# Nanobody substitutions against a Geomicrobium WYL domain-containing protein

This site asks a binder to solve two chemical problems at once. Its strands expose isoleucine and leucine side chains that favor a nonpolar cover, while nearby glutamine, serine, glutamate, arginine and lysine need either water or a polar partner. The target is a WYL domain-containing protein from Geomicrobium, possibly just one domain of it, and the binder is a nanobody (VHH). All structures and binding effects described here come from computation, not measurement.

Target sequence: MIGYVLQHSLSSGKPVSIIYEAKDGILSQRRVTVRRMDENTALVWCHYKRAVRTLKIANILSAEKQKEYA

Starting nanobody: DVQLVESGGGLVQPGGSLRLSCAASGRTISTDTMGWFRQAPGKEREFVVAINWGGTTFDAVSLEGRFTISRDNAKNTVYLQINSLRPEDTAVYYCASMRNLDYGYDDEDGFQSYWGQGTLVTVSS

Predicted starting complex, target first:
């Protein structure tokens, strides 16, 4: 499920929302667009931070496509 | 300062239902993403569900919709409705608060998250 949503972002260029657990258990909800990925990591554009980040896919706890009509 | 207090846990029969509550104090959670996690004995903590300020829900796929999160911003509280309880749902359930980084967040390091102390749910075999 999570990998499928990330792959959809990669192929479509559309943002997705994720729940991410960083080191020390710090949690965030982020809107990202996936630029590249392999089986362990994703290179993403973090829209609020306006920065590129490398995320561990294992630390992505959930991913959801952005709702378009809100 | 900031406290999240879970309640509503207890002993239930398989097939039953529970509603857990998480009351927040020390900050208004209306712009946070709120979530529920659980940890069964001897296992790693597991993500269950989350909801952001705009109503988007985030579900753990393995739980197949038996867990529903909701929020009441006027009461500064989130809820977890657990249906069709199974013995494998036995765990301590934790509420967590995280800021939604899509919303007016500062550029400083350290988005801070908060955790409750947990409420035990035991489903008899």

Numbering runs sequentially along each chain and follows no antibody scheme. At the start, the binder's framework residues Phe37, Phe47 and Trp115 cover target Leu27, Leu61 and Ser62, and its Arg45 forms a salt bridge with target Glu21. All three CDR loops meet target Gln29.

Every substitution is in the binder. Each design is built on and compared with the baseline, the best sequence up to that point.

## Leucine 101 to phenylalanine, tyrosine 105 to phenylalanine, aspartate 106 to methionine

These CDR3 substitutions are predicted to leave binding about the same. Phe101 keeps leucine's packing on target Ser28 and Arg30 and its backbone hydrogen bond with Gln29, and also reaches Tyr48. A backbone hydrogen bond to target Tyr48 passes from binder position 105 to 106. Elsewhere, binder Arg45 loses its salt bridge and Asp102 a hydrogen bond, possibly offsetting the added packing. The baseline stays.

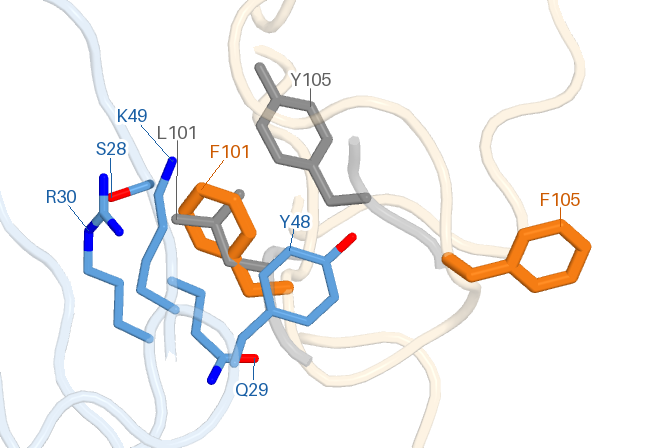
Leucine 101 and tyrosine 105 to phenylalanine near target Ser28, Gln29, Arg30 and Tyr48, with old side chains gray, new ones orange and target residues blue. Only one of the repeated predictions is pictured each time, with dashes for its possible hydrogen bonds; the text counts only contacts that most of the models share.

## Asparagine 52 to histidine, glycine 55 to aspartate, serine 113 to glutamate

The predicted effect is negative, and the set is dropped. In the baseline, CDR2's Asn52 hydrogen-bonds to target Gln29, Gly55 only grazes target Lys67, and CDR3's Ser113 bonds to the backbone of target Leu27. The new complex cannot be modelled reliably. Larger side chains could disrupt either hydrogen bond, but the cause is unresolved.

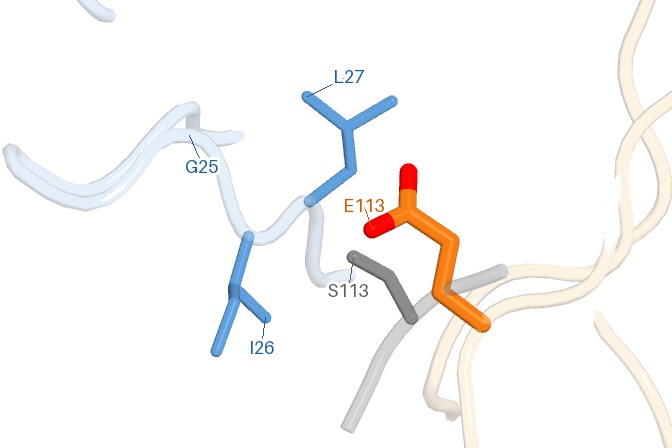
Serine 113 to glutamate, beside target Gly25, Ile26 and Leu27.

## Glycine 55 to proline, threonine 56 to valine

This CDR2 pair has a neutral predicted effect and is not retained. Both original residues merely brush target Lys67. Pro55 makes no lasting contact, while Val56 packs against target Glu64, suggesting that a little nonpolar contact at this charged edge is worth little.

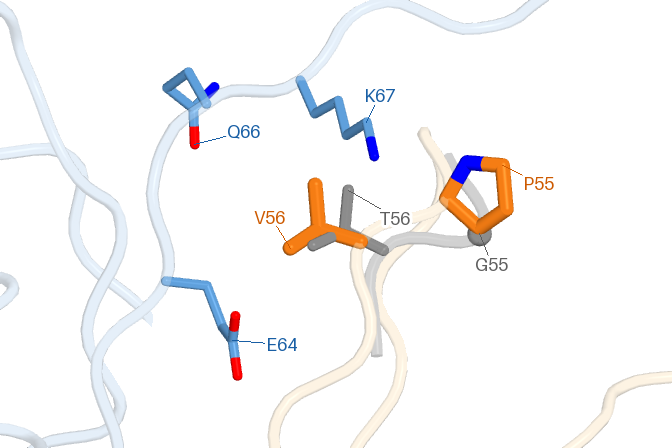
Glycine 55 to proline and threonine 56 to valine, with target Glu64, Gln66 and Lys67.

## Threonine 57 to tyrosine, tyrosine 105 to threonine, phenylalanine 111 to tryptophan

Predicted binding is essentially unchanged, as is the baseline. CDR2 position 57 still only skims target Glu64. In CDR3, Thr105 loses the backbone bond to target Tyr48, and Trp111 gives up faint contact with target Ile26 and Leu27. Binder Asp59 approaches the like-charged target Glu64, and the Arg45 salt bridge and some packing disappear. The contacts do not explain why this is tolerated.

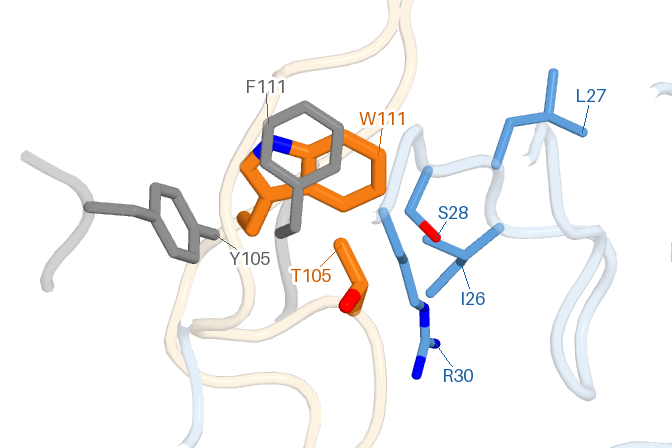
Tyrosine 105 to threonine and phenylalanine 111 to tryptophan, with target Ile26, Leu27, Ser28 and Arg30.

## Leucine 101 to tyrosine, aspartate 102 to glutamate

The design is predicted to bind about as well as the baseline, which stands. These CDR3 positions originally hold target Ser28 through Arg31 by packing and hydrogen bonds, whereas both replacements just graze target Tyr48. This stretch of loop apparently contributes less than its contacts suggest.

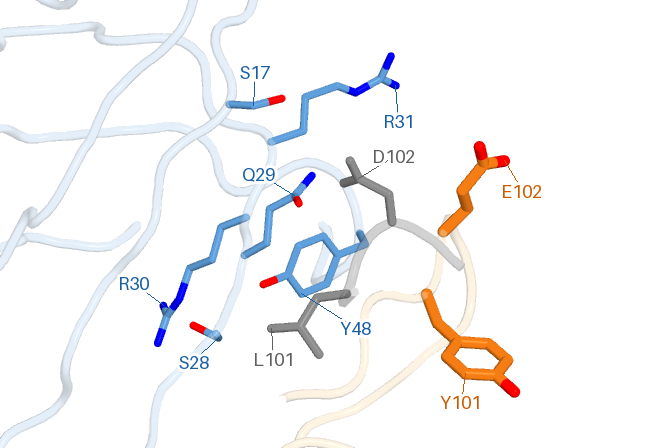
Leucine 101 to tyrosine and aspartate 102 to glutamate, with target Ser28 through Arg31 and Tyr48.

## Threonine 57 to valine, aspartate 106 to asparagine

No real change in binding is predicted, and neither substitution is kept. Val57 in CDR2 remains marginal to target Glu64. Asn106 in CDR3 removes a negative charge near target Lys49, but the aspartate was hardly in contact, so there is probably little to lose. Binder Ala50 also slips off target Ile19.

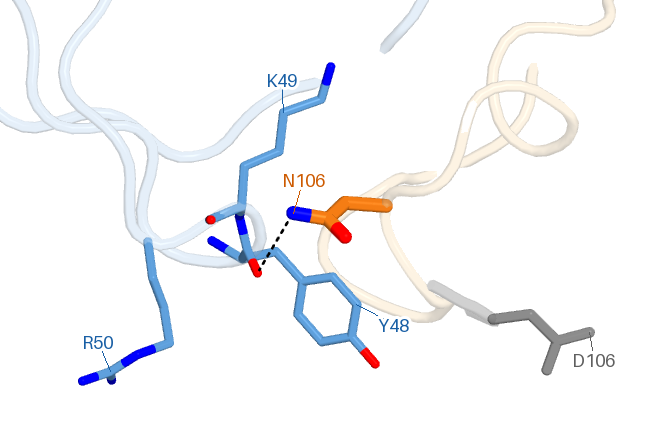
Aspartate 106 to asparagine, near target Tyr48, Lys49 and Arg50.

## Threonine 57 to isoleucine, tyrosine 105 to aspartate

Again the predicted effect is neutral, leaving the baseline in place. Ile57 scarcely reaches target Glu64, and binder Ala50 loses target Ile19. Asp105 preserves the hydrogen bond to target Tyr48, plausibly because that bond uses the binder's backbone and needs no aromatic ring.

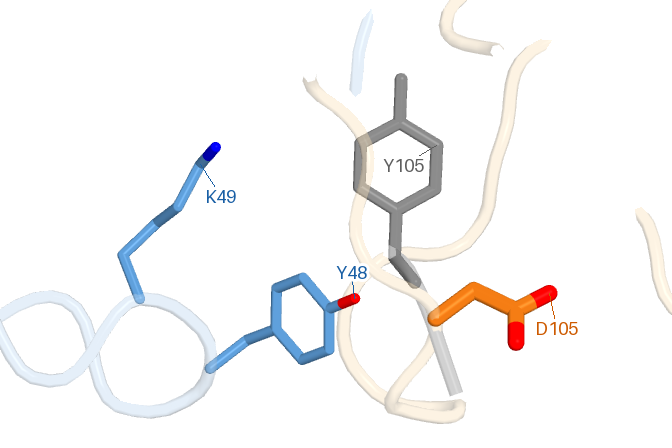
Tyrosine 105 to aspartate, near target Tyr48 and Lys49.

## Phenylalanine 58 to isoleucine, leucine 101 to isoleucine, serine 113 to valine

These substitutions are predicted to impair binding and are discarded. No dependable complex emerges. Phe58 in CDR2 normally lies across target Ser17, Ile18, Ile19, Gln29, Ser62 and Glu64, a span that isoleucine may be too small to cover. Valine also lacks the hydroxyl that Ser113 offers the backbone of target Leu27, and Ile101 branches differently from leucine, so blame cannot be assigned singly.

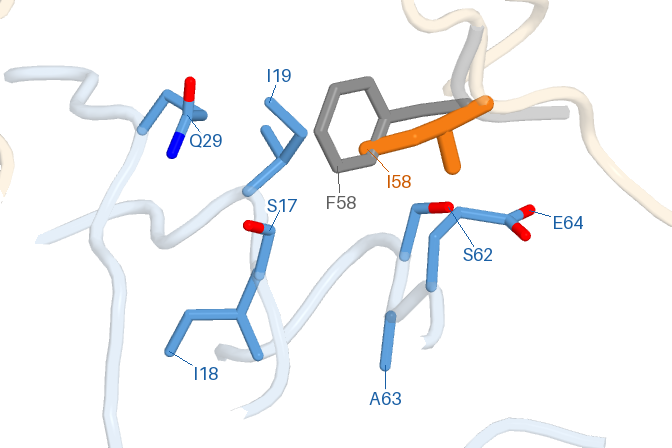
Phenylalanine 58 to isoleucine, among target Ser17, Ile18, Ile19, Gln29, Ser62 and Glu64.

## Alanine 50 to isoleucine, leucine 101 to aspartate

This design is predicted to bind worse and is set aside. Its placement on the target is uncertain. Ala50 in CDR2 already packs on target Ile19, so isoleucine may crowd that spot. Asp101 puts a charge where leucine rested on target Ser28 and Arg30, although the loss of that packing alone seems an unlikely cause, since the Tyr101 design tolerates it.

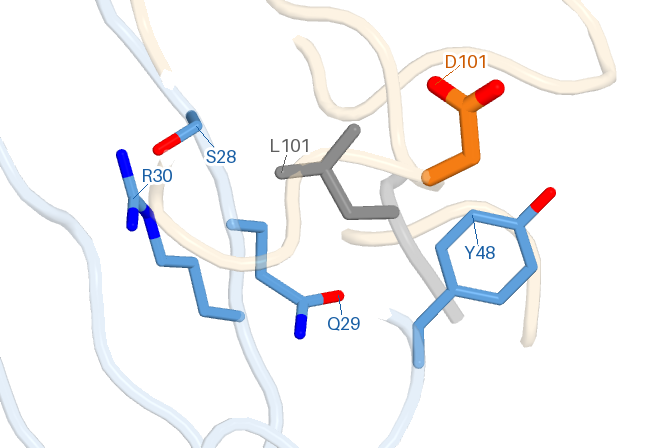
Leucine 101 to aspartate, with target Ser28, Gln29, Arg30 and Tyr48.

## Methionine 98 to glutamine, tyrosine 105 to leucine

For this CDR3 pair the predicted effect is negative, so the baseline holds. The binding geometry is no longer well defined. Met98 lies against target Ile19, Leu27 and Ser28, a mostly nonpolar surface poorly suited to glutamine's amide. That makes it the likelier cause, as position 105 has accepted varied side chains, though neither substitution is tested alone.

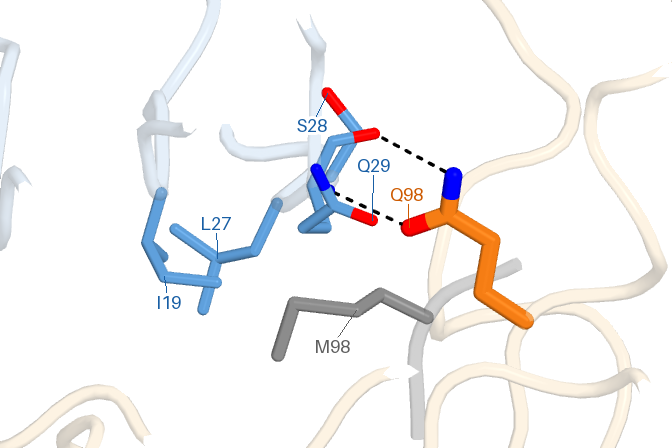
Methionine 98 to glutamine, with target Ile19, Leu27, Ser28 and Gln29.

## Phenylalanine 58 to leucine, tyrosine 105 to tryptophan

Binding is predicted to be worse, and the pair is not adopted. The model settles on no trustworthy arrangement. Bulky Trp105 might disturb CDR3 near target Tyr48, but this is the second setback involving an aliphatic residue at 58. That pattern suggests the surface around target Ile19 prefers a broad, flat ring.

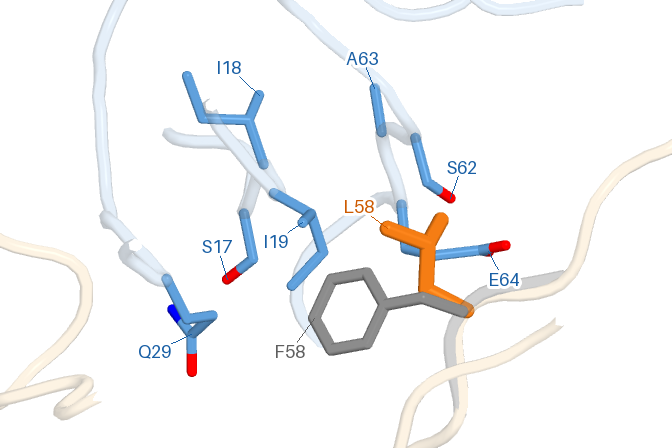
Phenylalanine 58 to leucine, among target Ser17, Ile18, Ile19, Gln29, Ser62 and Glu64.

## Asparagine 100 to aspartate, tyrosine 105 to aspartate, serine 113 to asparagine

Together these CDR3 substitutions are predicted to improve binding, and all three enter the baseline. Asn113 keeps serine's hydrogen bond to the backbone of target Leu27 and adds packing on that residue. Asp100 loses the hydrogen bond to target Gln29, and Asp105 leaves target Tyr48. Meanwhile binder Asn52 gains packing on target Gln29, and binder Glu108 on target Tyr48. Asn113's closer fit and added negative charge near a basic surface may both help, but neither is isolated.

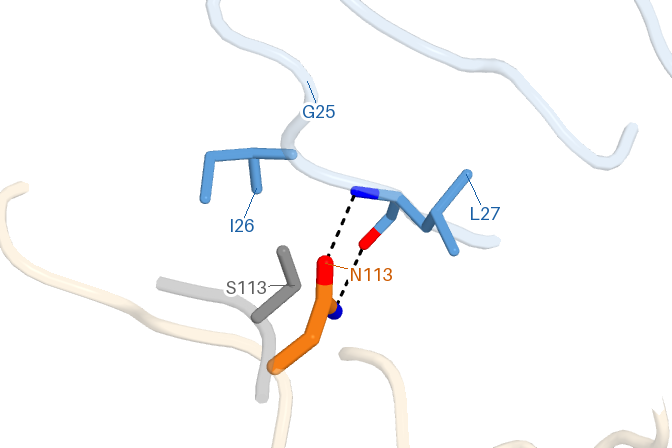
Serine 113 to asparagine, beside target Gly25, Ile26 and Leu27.

## Threonine 56 to glutamate, aspartate 106 to proline, glutamate 108 to arginine

Predicted binding stays level with the new baseline, which is retained. In CDR2, Glu56 trades packing on target Glu64 for a hydrogen bond to target Ser17. In CDR3, position 106 remains out of contact, and Arg108 exchanges salt bridges with target Arg30 and Lys49 for a hydrogen bond to Tyr48. Binder Arg99 gains contacts with target Leu27 and Ser28 but nears the like-charged Lys49. Gains and losses may cancel.

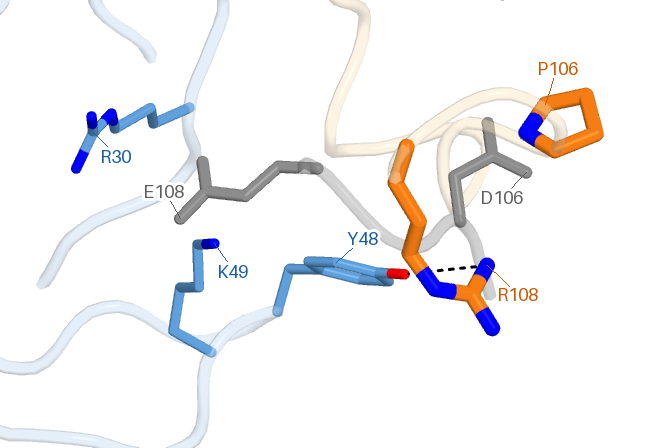
Aspartate 106 to proline and glutamate 108 to arginine, with target Arg30, Tyr48 and Lys49.

## Threonine 33 to asparagine, glycine 55 to tryptophan, arginine 99 to glutamine

The combination is predicted to impair binding and goes no further. Locally little changes: Asn33 in CDR1 still packs on target Gln29, Gln99 in CDR3 keeps the backbone bond to it, and Trp55 finds no partner. However, the nanobody shifts. Its Asp102 loses a hydrogen bond to target Gln29 and a salt bridge to target Arg31, and its Glu108 stops packing on target Tyr48. These indirect losses may contribute.

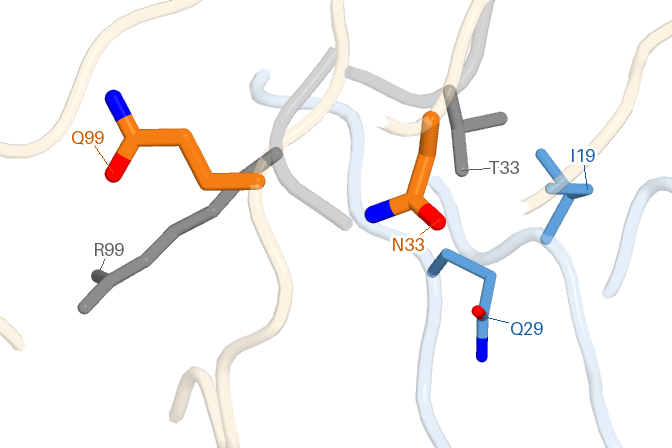
Threonine 33 to asparagine and arginine 99 to glutamine, with target Ile19 and Gln29.

## Glutamate 108 to arginine, glycine 110 to asparagine

This CDR3 pair makes no appreciable difference to predicted binding and is not carried forward. Arg108 forfeits glutamate's salt bridges with target Arg30 and Lys49 and its packing on Tyr48, while position 110 stays clear of the target. Exposed salt bridges compete with water, which may explain why these seem dispensable.

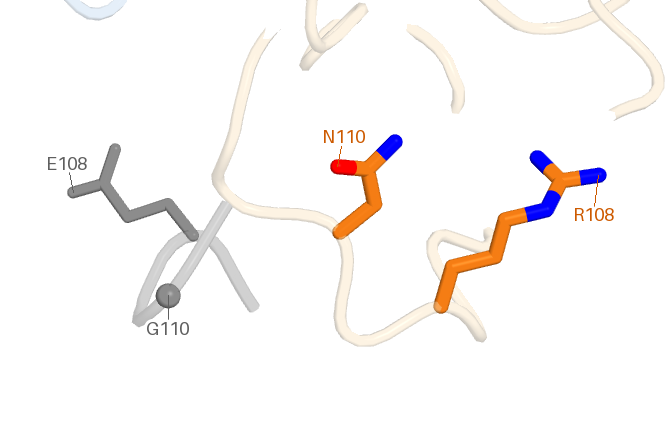
Glutamate 108 to arginine and glycine 110 to asparagine, with no target residue close enough to draw.

## Glycine 54 to glutamate, aspartate 106 to proline, glutamate 108 to arginine

The design is predicted to bind better and becomes the baseline. Glu54 in CDR2 forms a salt bridge with target Arg31, where glycine had no stable contact. Pro106 remains off the target, and Arg108 again surrenders glutamate's contacts. Those two substitutions were neutral alongside Glu56, which points toward Glu54 as the useful difference, although it is never tested alone.

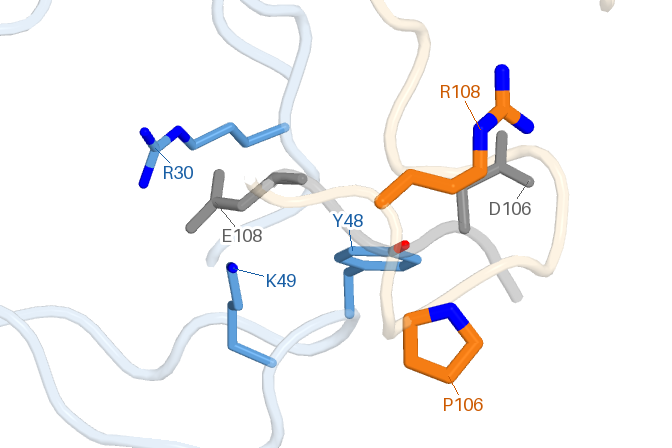
Aspartate 106 to proline and glutamate 108 to arginine, with target Arg30, Tyr48 and Lys49.

## Arginine 99 to tyrosine, leucine 101 to valine

The predicted effect is strongly positive, and both CDR3 substitutions join the baseline. Neither new residue holds a steady contact: both backbone bonds with target Gln29 vanish, as does leucine's packing on target Ser28, Arg30 and Tyr48. The nanobody repositions, and its Asp102 loses hydrogen bonds to target Gln29 and Arg31. In exchange, binder Thr33 hydrogen-bonds to target Gln29, binder Trp53 packs on target Tyr48, and binder Asp100 forms a salt bridge with target Lys49.

The benefit therefore seems indirect, perhaps through a reshaped CDR3. Removing arginine's charge is unlikely to be the whole explanation, since the Gln99 design removes it too.

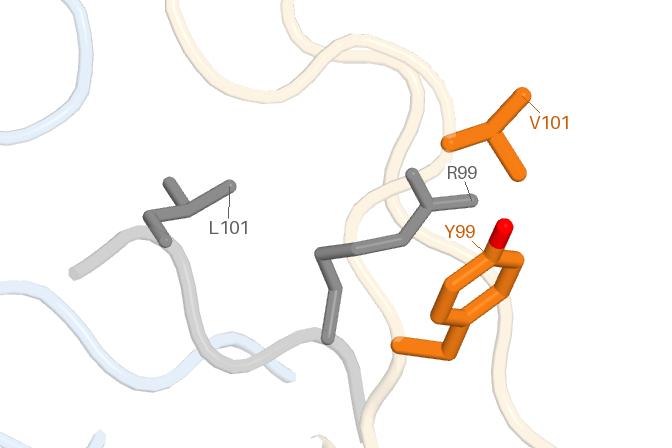
Arginine 99 to tyrosine and leucine 101 to valine, with no target residue close enough to draw.

## The resulting nanobody

That design is the best overall, predicted to bind far better than the start and modelled with a confident interface. It carries Glu54, Tyr99, Asp100, Val101, Asp105, Pro106, Arg108 and Asn113.

Final sequence: DVQLVESGGGLVQPGGSLRLSCAASGRTISTDTMGWFRQAPGKEREFVVAINWEGTTFDAVSLEGRFTISRDNAKNTVYLQINSLRPEDTAVYYCASMYDVDYGDPDRDGFQNYWGQGTLVTVSS

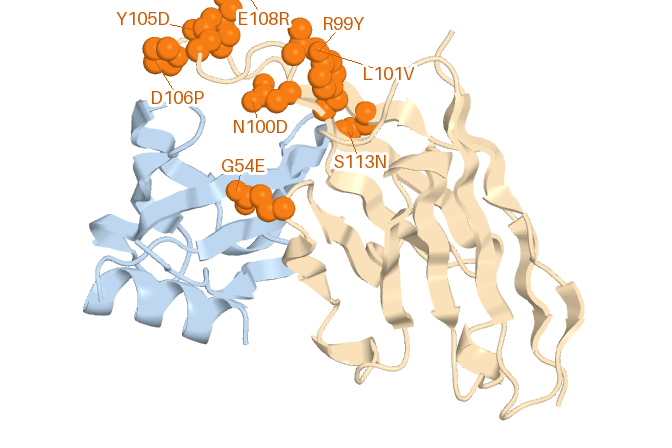
The whole final complex, with the target pale blue, the binder pale orange and side chains that differ from the start as orange spheres.

## What this target wants from a binder

The predictions favor a nonpolar cover for target Ile19, Leu27 and Leu61. The binder supplies it through framework Phe37, Phe47 and Trp115, a small Ala50, a flexible Met98 and the broad ring of Phe58. The framework residues are never varied, so their role rests on modelled contacts alone.

Around that cover, the models favor compact, neutral hydrogen-bonding side chains: binder Thr33 and Asn52 at target Gln29, and Asn113 at the backbone of target Leu27. Binder Arg45 pairs with target Glu21.

The basic flank appears to suit acidic and aromatic residues. Binder Asp100 pairs with target Lys49, and binder Asp109 with target Arg30 and Arg53. The binder's Trp53 and Tyr103 pack on target Tyr48, and its Phe111 on target Ser28, Arg30 and Lys49. Individual salt bridges seem replaceable, and even that of binder Glu54 is absent from the final interface. Binder positions 99 and 101 may matter mainly through loop shape.

The predictions disfavor designs with an aliphatic residue at binder position 58, a polar one at 98, extra bulk at 50, histidine at 52, or glutamate or valine at 113. Each warning comes from combined substitutions, with the most consistent evidence for keeping Phe58.